User: A cysteine sits on a helix amid charged side chains in the 2-iminobutanoate/2-iminopropanoate deaminase of Buchnera aphidicola. How does this nanobody meet that patch?

Target: MKNIKSSNKEIKIYGPYAPYIKSGNLLYISGQIPIDNKNKFIPKNISEQTCLSLKNIKNILNINNLCMKHIIKTTIFTTKLEQLKEINLSYSNFFKKYTNLYPTRSCVGVLNLPKNVLIEIEVIASYK

Starting nanobody: EVQLVESGGGLVQAGGSLRLSCVASGISADLDFMAWYRQPPGNERDWVATINDGYIGYADSVKGRFTVSRDNAKNTLYLQMNSLEPEDTATYYCWDVEDTIWGQGTLVTVSS

Folding the sequences together gives this model.
Amino acid sequence: MKNIKSSNKEIKIYGPYAPYIKSGNLLYISGQIPIDNKNKFIPKNISEQTCLSLKNIKNILNINNLCMKHIIKTTIFTTKLEQLKEINLSYSNFFKKYTNLYPTRSCVGVLNLPKNVLIEIEVIASYK
Amino acid sequence: EVQLVESGGGLVQAGGSLRLSCVASGISADLDFMAWYRQPPGNERDWVATINDGYIGYADSVKGRFTVSRDNAKNTLYLQMNSLEPEDTATYYCWDVEDTIWGQGTLVTVSS
């Protein structure tokens, strides 16, 4: 599959993967860690990290002419599943600004994540 | 565009108190998801406190001594700092989490 467009050079990648791939009417977005690329900053608090991962996803959606309402599936990976309440609050506060319906979701606890972040979020979005 | 301006820093003796302010200005400025960070001299920025709709969190090192609050009518975020210690010496920044915007910082120096 080779649906990496020239515009993906505007998104920093840190390894051997595409930041997103369009296949049919679906957009697959690689897991986003909560880095502020402008300032090279990773916030320390999990509520802030949840917000920033979602913001990074929103930016990729916008590059692809989609928005948060087009997300049909999120998968949340966290090293701090015991803080799900804080994750959910930050997540819901972010989504409600853009849509009245949540996508489907999985949330799983993991041992470690890249750059020692507390959360990583991946999505599948639909053009339809 | 949103701008953040911190104020209220200064020199204070150990055991003293200060209140920092962060005023948000600009079109669509709000204080729904804000944080305080501090940068001790020669060090990286450290998390101090976070305020989000329905939630407030503090770093262990400041818990019980610092209180974050906001006045939405004045578009101002506050950090009340009590029982200050020399290790609290830092430049304090407010952080708009959703817009990824930092203030310019206000210096707090705590003398023994």

Advisor: All structures and binding outcomes here are predictions from modelled complexes, not measurements. With each chain numbered sequentially, the cysteine is target C51. Binder F33 and V97 lie against it and its neighbour E48, which takes hydrogen bonds from binder Y37, W47 and T50. Binder Y37, W95 and W102 gather around target F41.

User: What does F33M+Y55P+V97I+D99N do to the binder? Besides the two residues over the cysteine, it replaces Y55 in CDR2, which touches target E86 and L89, and D99 in CDR3, whose backbone bonds to target K55.

Advisor: The modelled interaction gets weaker. M33 and I97 keep their predecessors' partners, but P55 only grazes target L89, N99 has no lasting contact, and framework contacts with target K44 and N45 disappear. Losing the tyrosine's broad surface may contribute.

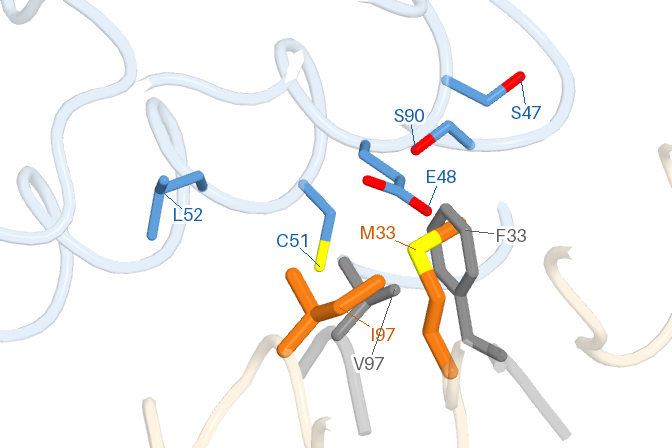
F33M and V97I, with old side chains gray and new ones orange, beside target S47, E48, C51, L52 and S90 in blue. The close-ups each come from a single predicted structure, whose polar contacts are dashed; a bond that most other predictions lack is treated as absent in the text.

User: And N52I+D53T+V97F+E98D? In CDR2, N52 brushes target S90 and N93, and D53 pairs with target K96. In CDR3, E98 joins V97 on target C51 and also bonds to target K55 and K97.

Advisor: This is predicted to be very harmful. No reliable binding arrangement emerges, so contacts cannot explain it, though phenylalanine may crowd the helix where valine fitted.

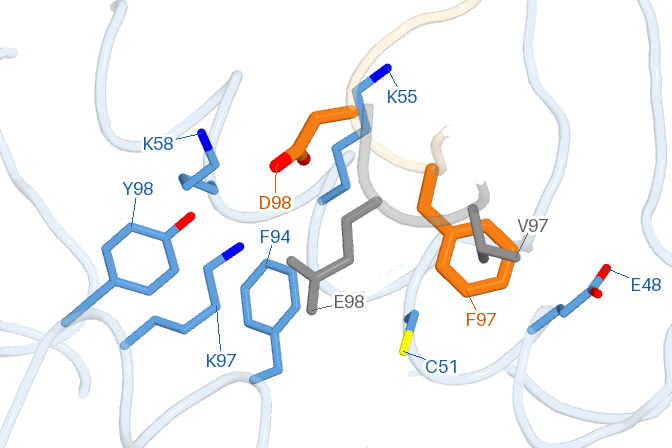
E98D and V97F near target E48, C51, K55 and K97.

User: What about A35L+V97H? A35 in CDR1 just reaches target E48, which V97 also touches.

Advisor: The modelled interaction becomes far weaker, and the nanobody has no dependable placement. Both substitutions add bulk near the same glutamate, where room may be scarce.

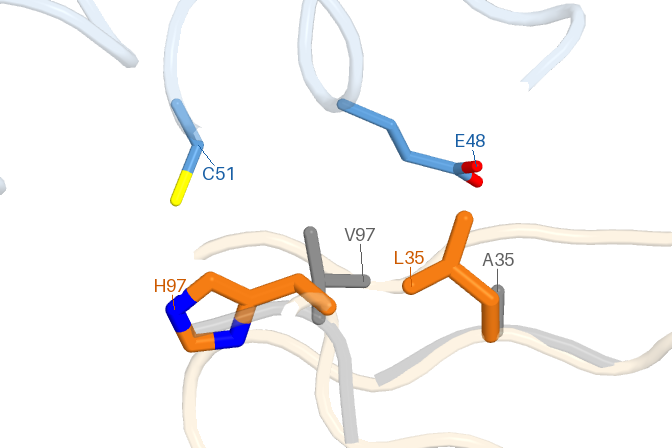
V97H and A35L laid onto the earlier pose, with target E48 and C51.

User: D99 and T100 in CDR3 both hydrogen-bond to target K55, and T100 touches target D36. How does D99Y+T100K fare?

Advisor: It is predicted to do substantial harm, leaving the complex uncertain. Plausibly, lysine at binder position 100 replaces a hydrogen-bond partner of target K55 with a repelling charge.

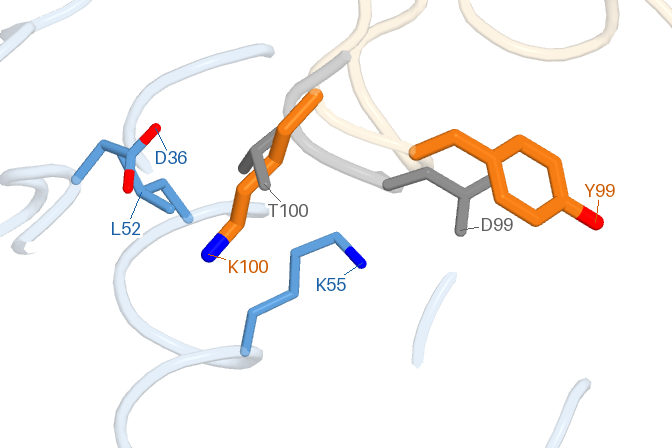
T100K and D99Y beside target D36, L52 and K55.

User: Take N52I+E98F. Binder N52 skims target S90 and N93, while E98 forms a salt bridge with target K97.

Advisor: The modelled interaction gets stronger, and this mutant becomes the working design. I52 rests against target L89, S90 and N93. F98 keeps the backbone bond to target K55 and lies against target F94, K97 and Y98. Added nonpolar contact along that helix probably helps, though neither substitution is isolated.

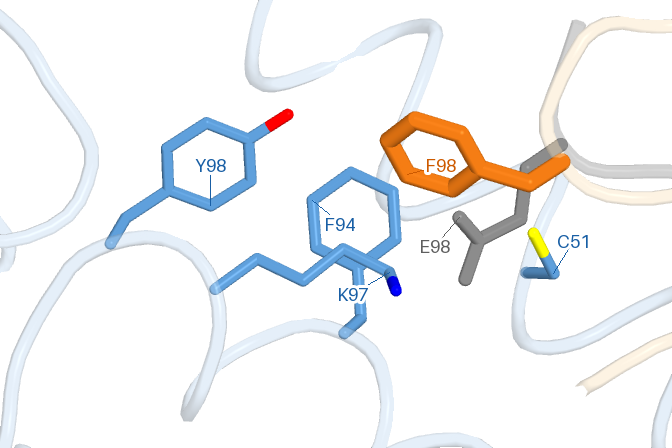
E98F among target C51, F94, K97 and Y98.

User: What of G57T+F98E? G57 in CDR2 has no regular partner, and F98 has those aromatic neighbours.

Advisor: The pair is predicted to be helpful, so the working design now carries I52 and T57, with E98 restored. T57 hydrogen-bonds to target N45, which binder T50 now touches, and E98 bonds to target N93 and K97. Since this design outranks the start without F98, the phenylalanine is dispensable, and the gain appears to come from the two CDR2 substitutions.

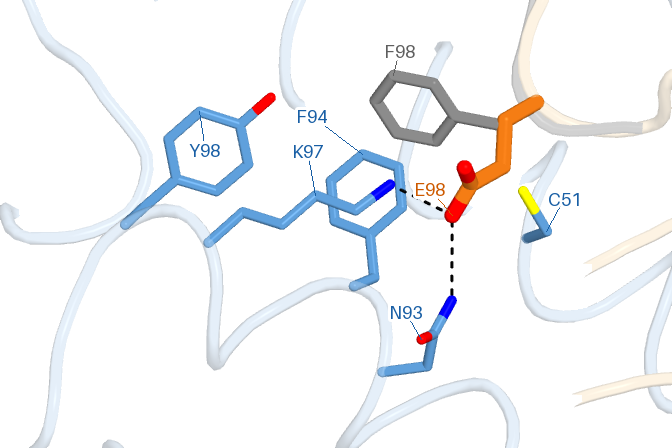
F98E among target C51, N93, F94, K97 and Y98.

User: How about F33H+V97L? Both old residues cover target E48 and C51, and F33 also reaches target S47 and S90.

Advisor: A much weaker modelled interaction results. H33 leaves those partners to hydrogen-bond with target K97, L97 keeps valine's contacts, and binder I52 shifts from target L89 and S90 toward the cysteine. The changes in polarity and size seem to rearrange the central packing.

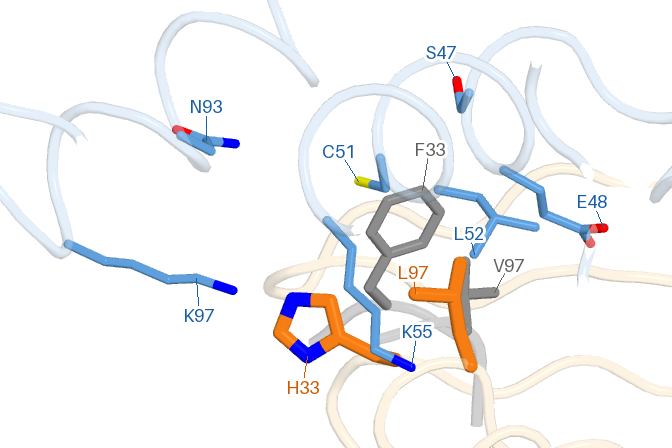
F33H and V97L with target S47, E48, C51 and K97.

User: And D53I+D99S? Binder D53 pairs with target K96, while D99 now only grazes target K55.

Advisor: That is predicted to be strongly harmful. I53 trades the salt bridge for contact with target N93, S99 stays marginal, and binder Y37 and W47 lose their hold on target K44. The wider loosening may matter, but the contacts single out no cause.

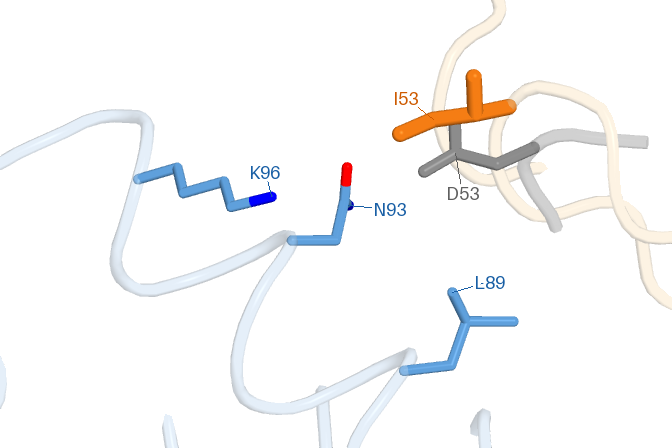
D53I near target L89, N93 and K96.

User: T50 in CDR2 hydrogen-bonds to target E48, and V97 leans on the same residue. What happens with T50H+V97Y?

Advisor: The modelled interaction weakens sharply, with no trustworthy geometry left. Two rings probably cannot fit where compact, branched side chains flanked the glutamate.

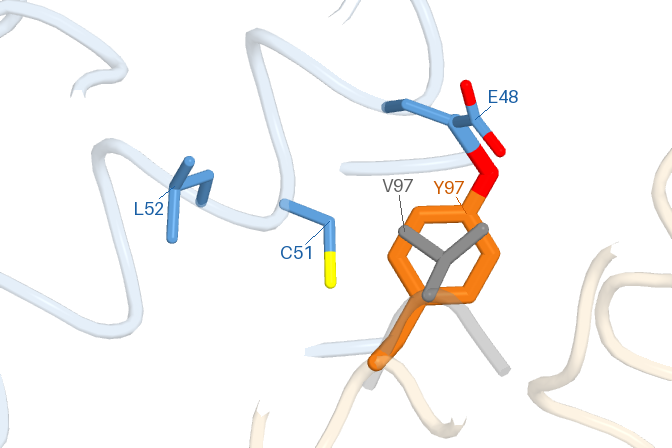
V97Y beside target E48, C51 and L52.

User: Consider F33L+T50E+D99A+T100V. Binder F33 and T50 meet target E48, D99 brushes target K55, and T100 hydrogen-bonds to that lysine.

Advisor: The set is predicted to be very harmful. L33 retains only target C51. E50 bonds to target N45 and S47 but puts a negative charge beside target E48, and V100 touches target D36 while losing the lysine bond. Repulsion and the missing hydroxyls are likely costs.

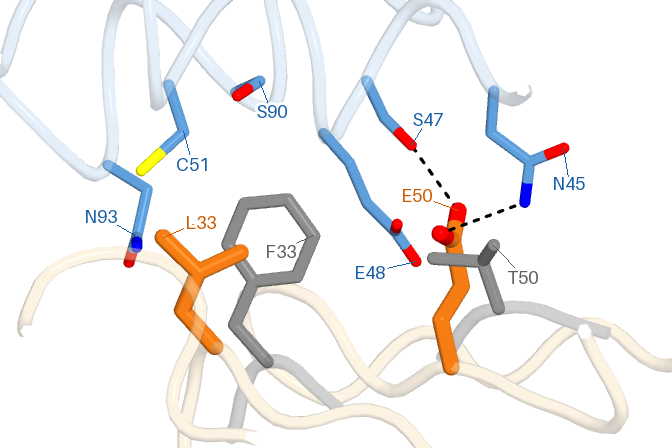
F33L and T50E with target N45, S47, E48 and C51.

User: What about F33R+T57Q? Binder F33 spans target S47, E48, C51 and S90, and T57 bonds to target N45.

Advisor: It is predicted to be harmless but no real gain, so the working design stays. R33 touches target C51 and bonds to target N93, though close to the positive target K97. Q57 bonds to target N45 and S47. New polar contacts may offset lost packing, so an aromatic ring at binder position 33 seems optional.

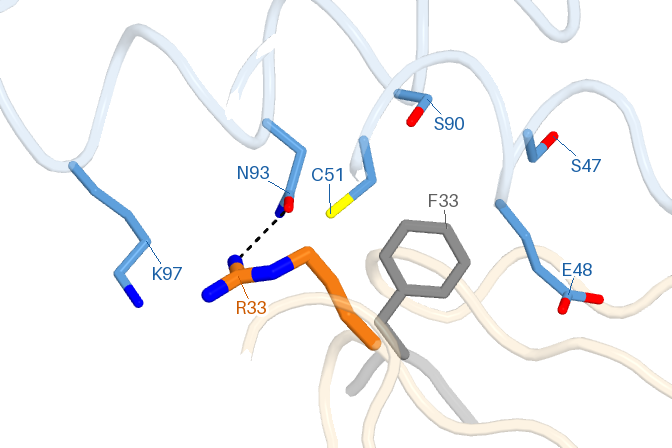
F33R amid target S47, E48, C51, S90, N93 and K97.

User: And F33P+T50K+I52R+E98P? Binder F33 and T50 contact the helix bearing target E48, I52 lies on target L89, S90 and N93, and E98 bonds to target K55, N93 and K97.

Advisor: Here the modelled interaction gets far weaker, and no credible complex forms. Prolines may distort two loops while long cations crowd the interface, but the effects cannot be separated.

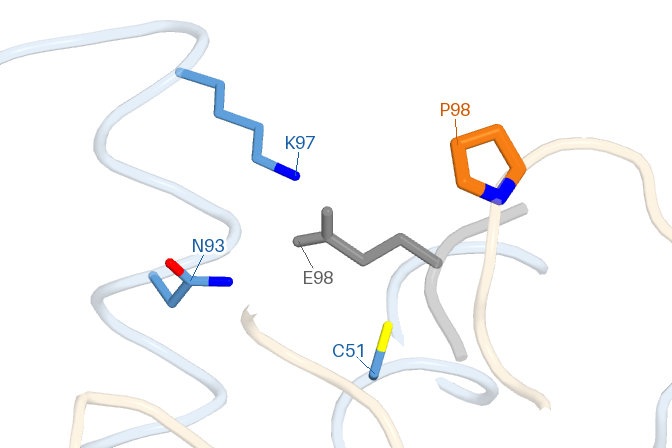
E98P laid onto the earlier pose, with target C51, N93 and K97.

User: How does A35N+T50V+I52R+Y55D do? Binder A35 and T50 sit by target E48, I52 and Y55 share target L89, and Y55 hydrogen-bonds to target E86.

Advisor: Severe harm is predicted, and the nanobody's position is unresolved. Valine cannot make threonine's bond to target E48, and aspartate would face the acidic target E86, either of which could contribute.

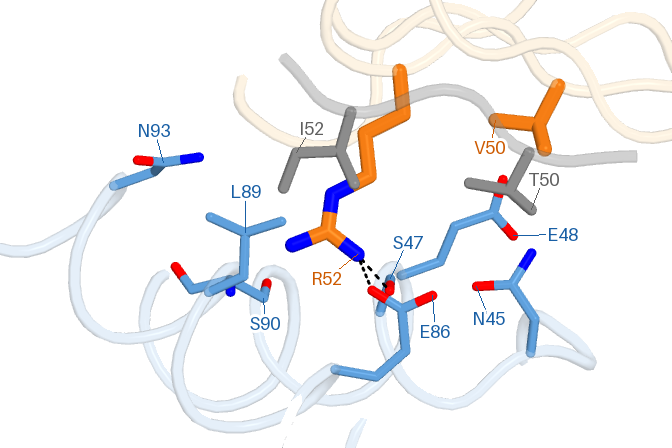
I52R and T50V near target N45, E48, L89, S90 and N93.

User: What follows from A35Y+E98V+D99W+T100W? Binder A35 borders target E48, the three CDR3 residues run past target K55, and E98 pairs with target K97.

Advisor: The modelled interaction is greatly weakened. With no convincing structure to inspect, a reasonable guess is that three large rings overfill the space while polar bonds are lost.

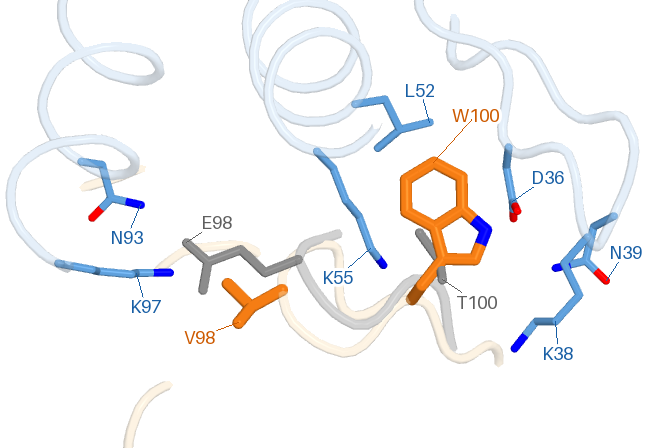
T100W and E98V laid onto the earlier pose, with target D36, K55, N93 and K97.

User: Suppose the mutant is F33R+A35Y+D99E+T100R. The old CDR1 residues adjoin target E48, and the CDR3 pair adjoins target K55.

Advisor: This is predicted to be highly harmful, with no settled binding mode. R33 was tolerated alongside Q57, so suspicion falls more on the bulk of Y35 or on R100 facing a lysine.

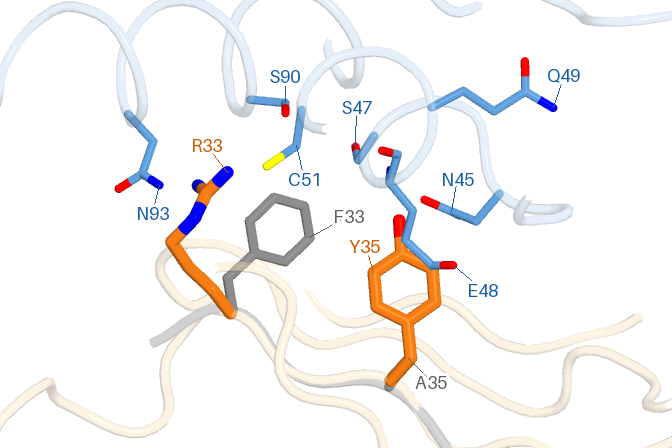
F33R and A35Y laid onto the earlier pose, with target S47, E48, C51 and N93.

User: And D53G+G54D+Y55R+D99K? Binder D53 pairs with target K96, G54 has no stable partner, Y55 meets target E86 and L89, and D99 skims target K55.

Advisor: The modelled interaction gets stronger, and all four substitutions enter the working design. R55 forms a salt bridge with target E86 while still touching target L89. G53 grazes target N93, and D54 finds no lasting partner. Binder D30 and D32 now pair with target K97, perhaps offsetting the like charge of binder K99 nearby, and F33 moves from target S47, E48 and S90 toward N93. Better charge matching is a plausible reason, though no single substitution can take the credit.

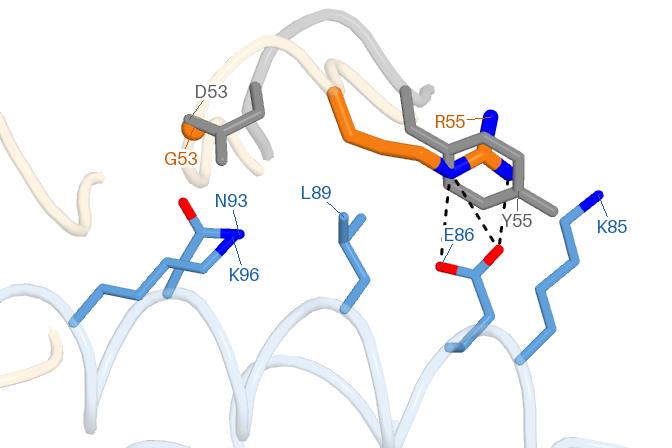
Y55R and D53G with target K85, E86, L89, N93 and K96.

User: Which design is best overall?

Advisor: That last mutant, which is predicted to bind far better than the start and carries N52I+D53G+G54D+Y55R+G57T+D99K.

Final nanobody: EVQLVESGGGLVQAGGSLRLSCVASGISADLDFMAWYRQPPGNERDWVATIIGDRITYADSVKGRFTVSRDNAKNTLYLQMNSLEPEDTATYYCWDVEKTIWGQGTLVTVSS

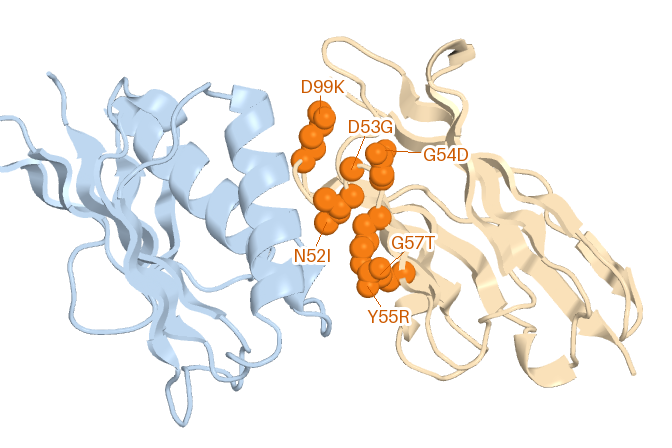
The whole final complex, with the target pale blue, the binder pale orange and side chains that differ from the start as orange spheres.

User: What does this target want from a binder?

Advisor: The predictions favor a snug centre. Binder Y37, W47 and T50 donate hydrogen bonds to target E48, compact V97 and the larger F33 cover target C51, and aromatic Y37, W95 and W102 surround target F41. Binder T100 and the backbone of E98 hold target K55.

Around that centre, they favor a nonpolar side chain at binder position 52 against target S90 and N93, a hydrogen-bond partner for target N45, and a long side chain at binder position 55 that reaches both target L89 and E86. Acidic binder residues at 30, 32 and 98 suit target K97, whereas the salt bridge to target K96 can be given up.

They disfavor enlarging binder A35 or V97, replacing the threonines at 50 and 100, and putting proline in the contact loops. Every such mutant fared worse, although each carried other substitutions too, so these cautions rest on recurring patterns.